The target is a phosphotyrosine protein phosphatase I domain-containing protein.

Target sequence: MRNFLFVCSQNKLRSPTAEQIFADVEGIEVSSAGTNHDAENPLTDELVDWADTIFVMERAHRNKVQRHFRRSLNGKRIVCLEIPDDYDFMQPELVALLKARMARHLPVAPPVG

Starting antibody Fv, with heavy chain (HC) and light chain (LC) each numbered sequentially: VH: QVQLKQSDAELVKPGASVKISCKASGYTFSEYAIHWVKQKPEQGLDWIGYILLIDDSIKYNEKFKDKVTLTADKSSSTASMHLNSLTSEDSAVYFCKRHSRRNAYWGQGTTLTVSS VL: DILMTQSHKFMSTSVGDRVSITCKASQDVKNLLAWYQQKPGRSPKVLIYSATSRATGVPDRFTGSGSGTDFTLTISNVQSEDLTDYFCQQSLGGRLTFGVGTKLELK

Structure prediction before any mutation:
Amino acid sequence: MRNFLFVCSQNKLRSPTAEQIFADVEGIEVSSAGTNHDAENPLTDELVDWADTIFVMERAHRNKVQRHFRRSLNGKRIVCLEIPDDYDFMQPELVALLKARMARHLPVAPPVG
Amino acid sequence: QVQLKQSDAELVKPGASVKISCKASGYTFSEYAIHWVKQKPEQGLDWIGYILLIDDSIKYNEKFKDKVTLTADKSSSTASMHLNSLTSEDSAVYFCKRHSRRNAYWGQGTTLTVSS
Amino acid sequence: DILMTQSHKFMSTSVGDRVSITCKASQDVKNLLAWYQQKPGRSPKVLIYSATSRATGVPDRFTGSGSGTDFTLTISNVQSEDLTDYFCQQSLGGRLTFGVGTKLELK
Repeated sequence: MRNFLFVCSQNKLRSPTAEQIFADVEGIEVSSAGTNHDAENPLTDELVDWADTIFVMERAHRNKVQRHFRRSLNGKRIVCLEIPDDYDFMQPELVALLKARMARHLPVAPPVG
Repeated sequence: QVQLKQSDAELVKPGASVKISCKASGYTFSEYAIHWVKQKPEQGLDWIGYILLIDDSIKYNEKFKDKVTLTADKSSSTASMHLNSLTSEDSAVYFCKRHSRRNAYWGQGTTLTVSS
Repeated sequence: DILMTQSHKFMSTSVGDRVSITCKASQDVKNLLAWYQQKPGRSPKVLIYSATSRATGVPDRFTGSGSGTDFTLTISNVQSEDLTDYFCQQSLGGRLTFGVGTKLELK
């Protein structure tokens, strides 16, 4: 079981979309947060500690997480998905990009049979 | 610098088929959906559907699914809308558009006139 | 489908006035609403995105407000070039639906 945390600025569009579309993937647990204090679910040390891998949408998010949560990070992997702030919640392009950029990070599906 | 350039106006007879094209430039064509929208004079806009090459998805408004076929060609950066079995109710201006949160990019429109 | 209702198809005004155009969604669309201006024979132009954010190059006299189901476009100090059509668009989940539009006319 791997814990994946998705992070953008406000936790209203990009990171909640990621949380929703990967919620039922076997082998991972997902959550989402925002780097801004007024985000829907602000990032905390507890969430950083909980995560095995942190996925941010832009380089600025990675920099902010590294700056404000350095001790809690304890060398944890941060992956930047490079998804710009140009999409509505659940917009088809955003869903497709998230699936494409997360494909190599997701568990392999069990064989059928 | 994003541009959507649509094909020229069409005058066609009832029962015919037509293809309206939309050539995209100024961005990576395959990374955004192309939506199609119908506008009749003095009326509102009807969303027809979209095509998206990232995941090869096509979505149609149920109202248009038997009338319209959407295709796209990555190598020419061109999306196309095929309308079949044309009637006078299909006479309209058709737009392609690229949707984004902060902006919207529309083609110039293609006028289709179906007349005997 | 999410229905977008604009209560007035026509509104009369004078240059210099303040006018408000309303749009009501049949269900909660969050802030995923845009306002467009369309001049005759032209493609629509976005004025407001995310319900309240002014698009680049749009004059300060255009203001968007509301969220959820009830939205308003306010035009202060109406100019002669503003006497054209306005409509809303919701974008929740990638399916687009549009208000039928409001034509702003000279009184």

All structures and substitution effects here are computational predictions, not measurements.

## Trial 1: HC A33V

Predicted affinity falls with HC A33V. The valine in CDR-H1 keeps the backbone hydrogen bond to target E93 and adds side-chain packing there, while HC D55 loses touch with target A96. These contacts do not clearly explain the drop.

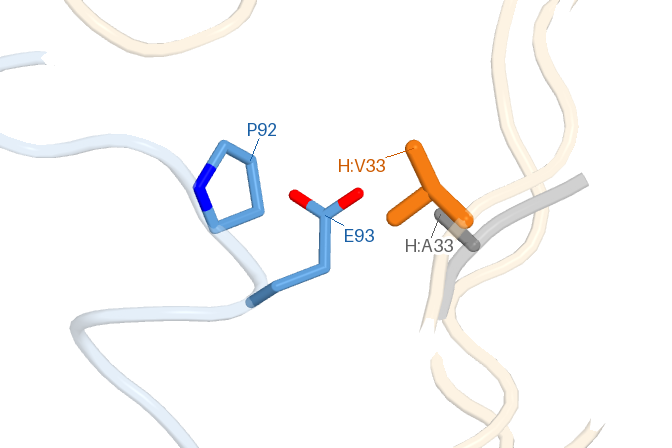
HC A33V beside target P92 and E93, with the old side chain gray, the new one orange and target residues blue. These views use one predicted model apiece and draw its polar contacts as dashes; the text follows the consensus of the predictions, so the two can differ.

## Trial 2: LC G93N

LC G93N leaves predicted binding essentially unchanged. This CDR-L3 glycine only grazes target F89, M90 and P92, and asparagine merely brushes M90. The starting design remains the template.

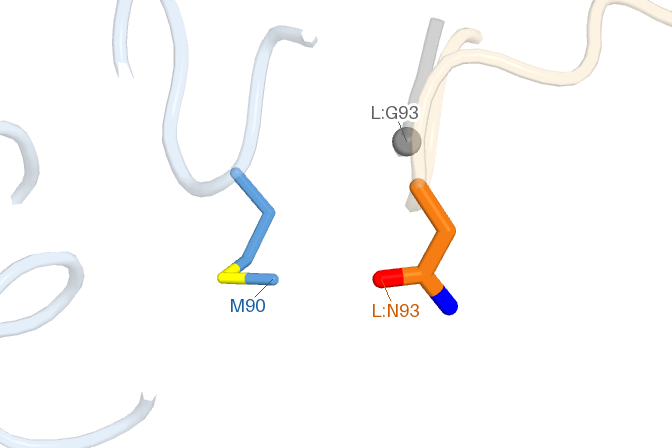
LC G93N near target M90.

## Trial 3: HC L52F/I54A/H99P and LC L32I

Together, HC L52F/I54A/H99P and LC L32I are expected to reduce affinity greatly. In CDR-H2, F52 trades target P92 for A96, and the small A54 gives up isoleucine's packing against target A96 and L97. In CDR-H3, proline loses histidine's hydrogen bonds to target D88 and Q91. LC I32 still rests on target D88.

HC E31 and H35 gain hydrogen bonds to target Y87 and E93, while HC A33 loses its own to E93. Thinner hydrophobic packing may contribute, but no substitution is isolated.

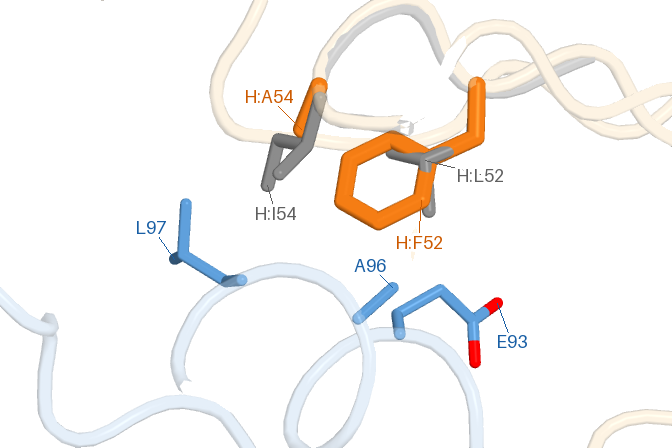
HC L52F/I54A with target E93, A96 and L97, the old binder laid onto the new pose.

## Trial 4: HC I54V

Predicted binding holds about steady with HC I54V. Valine is a carbon shorter but still covers target A96 and L97, and the lost contact between HC D55 and target A96 appears to matter little. The template stays the same.

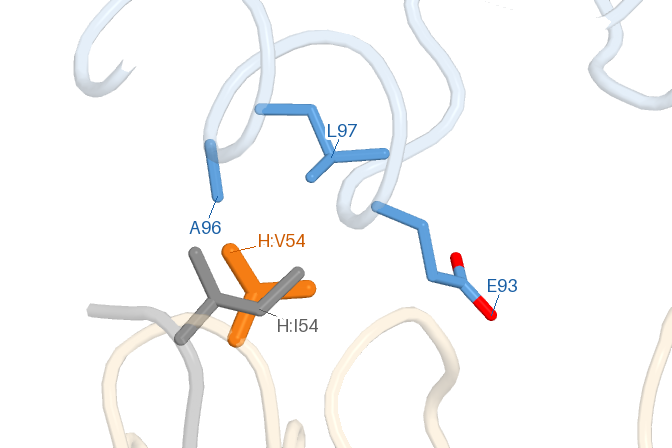
HC I54V with target E93, A96 and L97.

## Trial 5: HC I54V/H99P/N103G and LC L96I

Predicted affinity rises with HC I54V/H99P/N103G and LC L96I, which form the new template. HC V54 keeps its packing, HC P99 again forfeits the histidine's hydrogen bonds, and neither HC 103 nor LC 96 steadily touches the target, before or after. HC E31 gains a backbone hydrogen bond to target Y87 and packing on L97, and HC R101 adds a backbone hydrogen bond to target D86. HC Y50 and D55 lose their packing.

Since I54V alone is neutral, the gain probably involves the other substitutions, perhaps by reshaping CDR-H3. It also suggests that H99P alone does not account for trial 3.

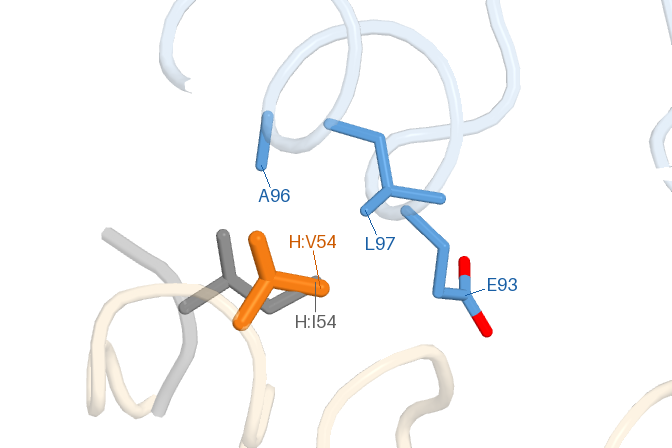
HC I54V with target E93, A96 and L97.

## Trial 6: HC L52I/S100T and LC L32W/S50G

With HC L52I/S100T and LC L32W/S50G, predicted binding is reduced. HC I52 shifts from target A96 to P92, and HC T100 touches target D86 without serine's hydrogen bond. LC W32 still lies against target D88, but LC G50 and HC R101 lose contact with it. HC R102 also loses its salt bridge and hydrogen bond to target D85. A looser hold on this acidic loop is a plausible cause.

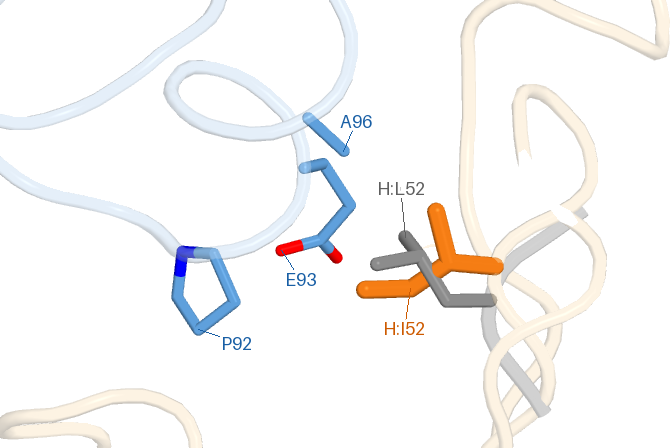
HC L52I with target P92, E93 and A96.

## Trial 7: HC A33S/V54A and LC L32M

Predicted affinity falls sharply with HC A33S/V54A and LC L32M. In the template, HC A33 meets target E93, HC V54 covers A96 and L97, and LC L32 meets D88. The variant cannot be placed reliably, so its contacts are unknown, though both designs with HC A54 fare badly.

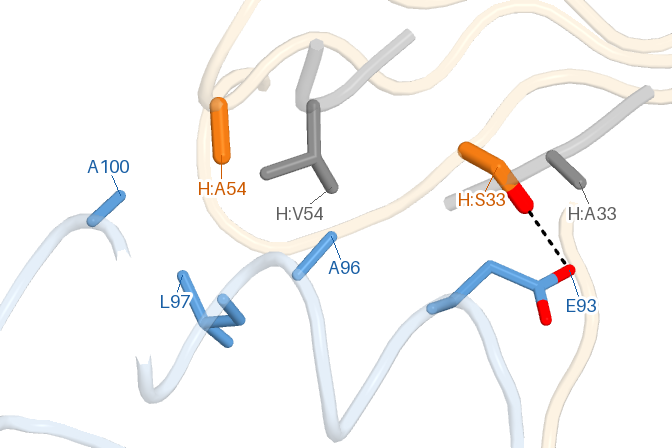
HC V54A/A33S with target E93, A96, L97 and A100.

## Trial 8: LC S91H

LC S91H is expected to enhance affinity and is carried forward. The CDR-L3 serine hydrogen-bonds to target D88 in the starting design but has no stable contact in the current template. The longer histidine reaches D88 and restores a hydrogen bond, which likely explains the gain.

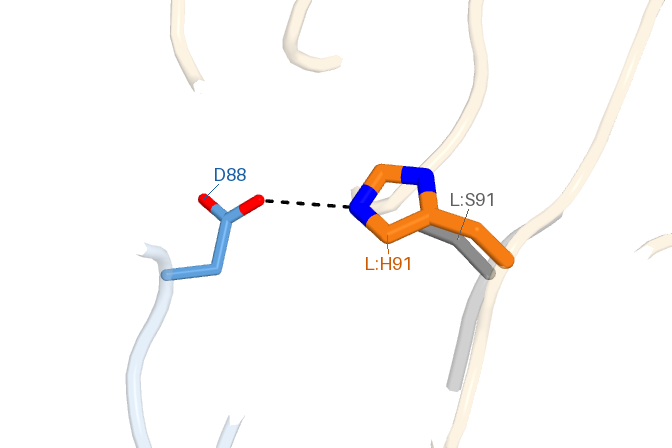
LC S91H with target D88.

## Trial 9: HC S30T/A33V and LC G93N

Predicted binding is improved by HC S30T/A33V and LC G93N, and all join the template. Their own contacts change little: HC T30 skims target L97 and R101, HC V33 packs against E93 as alanine does, and LC N93 stays at the edge of P92.

The neighbors shift more. HC H35 gains a hydrogen bond to target E93, and HC Y32 gains packing on P84. HC E31 leaves target L97 and a salt bridge with R101 to sit near the like-charged E82, and HC L52 leaves P92. The benefit may come from this overall repositioning. A33V is unfavorable alone in trial 1, so its effect may depend on its surroundings.

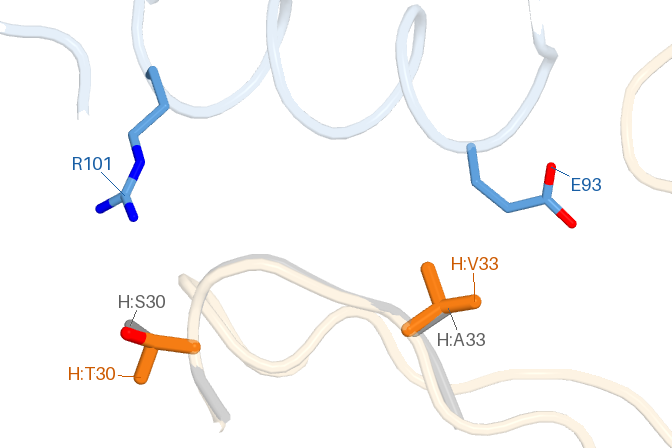
HC A33V/S30T with target E93 and R101, the old binder laid onto the new pose.

## Trial 10: HC Y32H/P99Q/S100R and LC G94A

A large loss of predicted affinity follows HC Y32H/P99Q/S100R and LC G94A. No dependable complex emerges. In the template, HC Y32 lies across target P84, D86 and Y87, and both it and HC S100 donate hydrogen bonds to D86. Replacing these hydroxyls together may be costly, although HC P99, against target E93, and LC G94, near P92, change too.

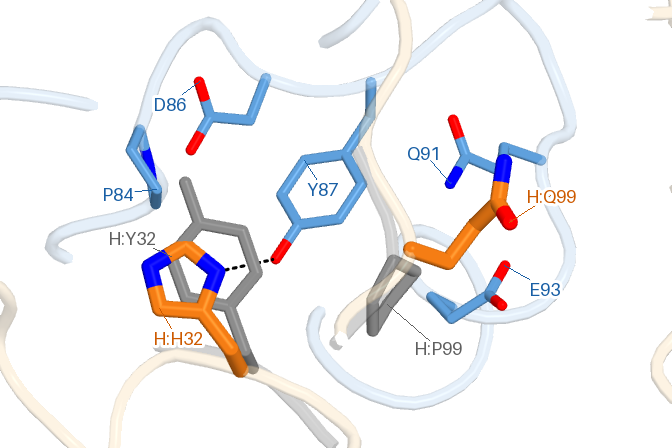
HC Y32H/P99Q with target P84, D86, Y87, Q91 and E93.

## Trial 11: HC Y32L/P99Y/R101E and LC G94M

HC Y32L/P99Y/R101E and LC G94M strongly reduce predicted binding. HC R101 forms a salt bridge with target D85, hydrogen-bonds to D86 through its backbone and packs along L13 and D86–D88. Glutamate loses all this and puts a negative charge beside D86, where repulsion is likely.

HC L32 abandons the tyrosine's contacts, and HC S100 loses its bond to target D86. Packing by HC Y99 on target E93 and LC M94 on M90 and P92 does not compensate.

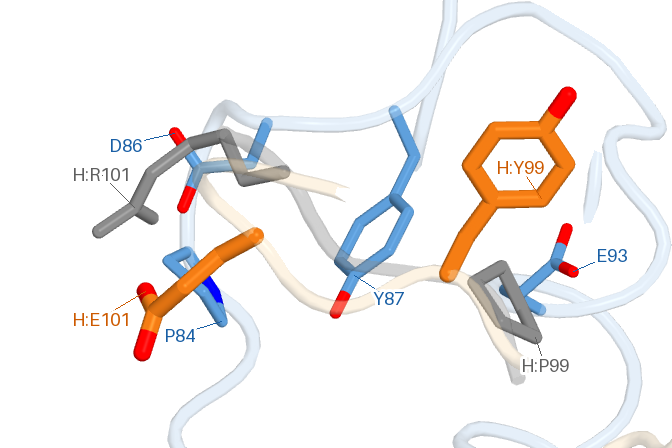
HC R101E/P99Y with target P84, D86, Y87 and E93, the old binder laid onto the new pose.

## Trial 12: HC V33S/R101E and LC H91S

Predicted affinity drops steeply with HC V33S/R101E and LC H91S, and the binding pose is uncertain. Charge reversal at HC 101 is again a suspect, but the valine against target E93 is also gone. LC H91 by now only brushes target Q91, P92 and E93, so its part is unclear.

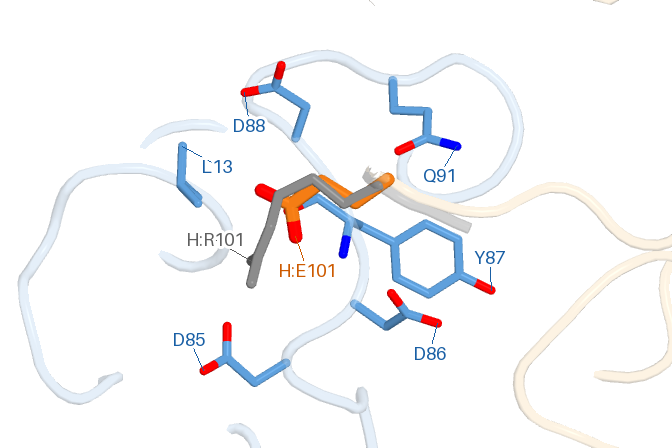
HC R101E with target L13, D85–D88 and Q91, the variant laid onto the template's pose.

## Trial 13: HC R98K/R101H and LC S50K/N93I

HC R98K/R101H and LC S50K/N93I are expected to reduce affinity substantially. HC K98 preserves the salt bridge to target D86, LC K50 adds one to D88, LC L32 regains packing on D88, and LC I93 stays peripheral. HC H101 keeps the backbone bonds to target D86 and hydrogen-bonds to D88, but loses the D85 salt bridge and the packing on L13 and Y87. Arginine's reach and charge may be worth more than the added contacts.

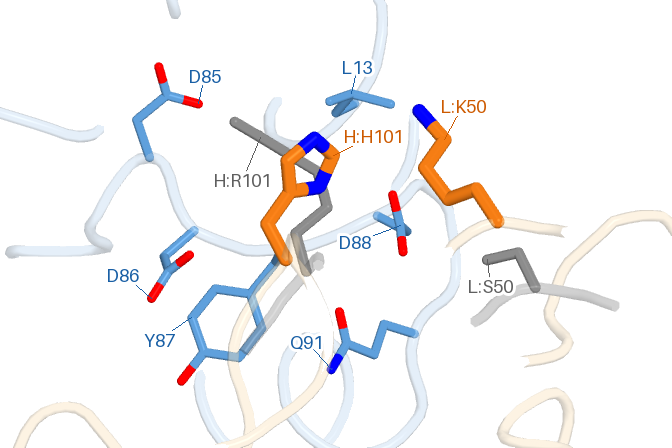
HC R101H and LC S50K with target L13, D85–D88 and Q91.

## Trial 14: HC T30V/L52G/S100Q/R101K

With HC T30V/L52G/S100Q/R101K, predicted binding is greatly reduced, and the Fv has no trustworthy placement. Glycine removes the side chain covering target A96 and L97, glutamine replaces the hydroxyl bonded to D86, and lysine keeps arginine's charge without its flat guanidinium group. Any of these could matter, while HC T30 has only slight contact to lose.

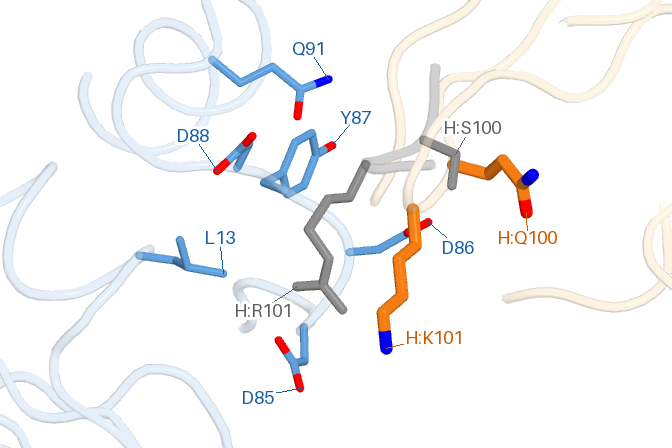
HC R101K/S100Q with target L13, D85–D88 and Q91, the variant laid onto the template's pose.

## Trial 15: LC G94V

Predicted affinity falls with LC G94V, although valine packs against target P92, which glycine only grazes. The contacts do not explain this; CDR-L3 may need glycine's backbone freedom.

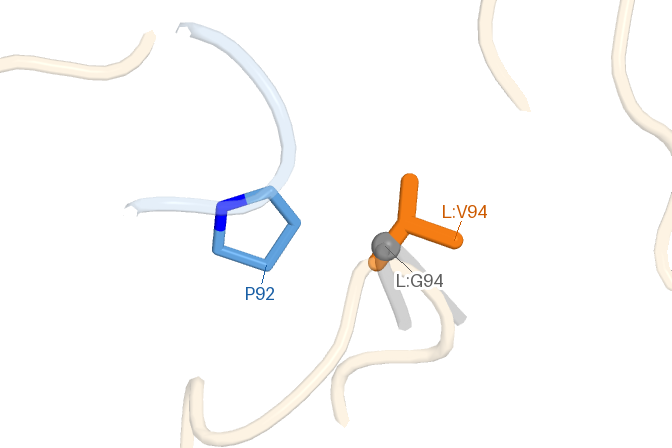
LC G94V with target P92.

## Final design and target preferences

The best design is the template from trial 9, with HC S30T/A33V/I54V/H99P/N103G and LC S91H/G93N/L96I. Its modelled interface is confident, and its predicted binding is far better than at the start.

Final sequence: VH: QVQLKQSDAELVKPGASVKISCKASGYTFTEYVIHWVKQKPEQGLDWIGYILLVDDSIKYNEKFKDKVTLTADKSSSTASMHLNSLTSEDSAVYFCKRPSRRGAYWGQGTTLTVSS VL: DILMTQSHKFMSTSVGDRVSITCKASQDVKNLLAWYQQKPGRSPKVLIYSATSRATGVPDRFTGSGSGTDFTLTISNVQSEDLTDYFCQQHLNGRITFGVGTKLELK

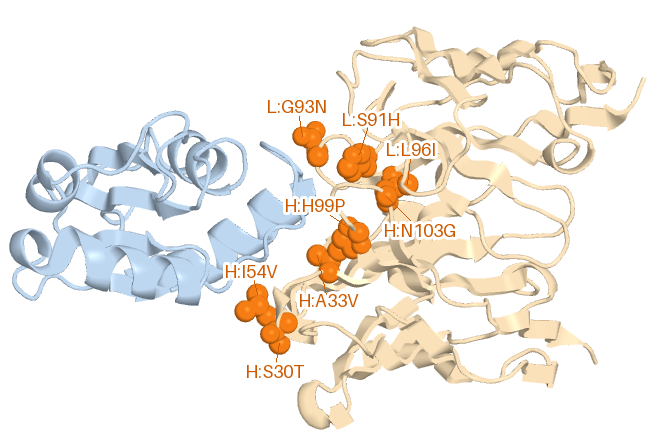
The final complex, with the target pale blue, the binder pale orange and the substituted side chains as orange spheres.

The predictions favor positive charges and hydrogen-bond donors against the target's D85–D88 loop: arginine at HC 101, a basic residue at HC 98, and the hydroxyls of HC Y32 and S100. Histidine at LC 91 helps when introduced, though its bond to target D88 does not persist. On the target helix, they favor aliphatic side chains at HC 52 and 54 over A96 and L97, with HC V33, H35 and P99 around E93.

They disfavor replacing HC R101, especially with an acid, losing the hydrogen bonds to target D86, and shrinking HC 52 or 54 to glycine or alanine, though all this evidence comes from combined substitutions. Glycine is preferred at LC 94, where extra packing brings no predicted benefit.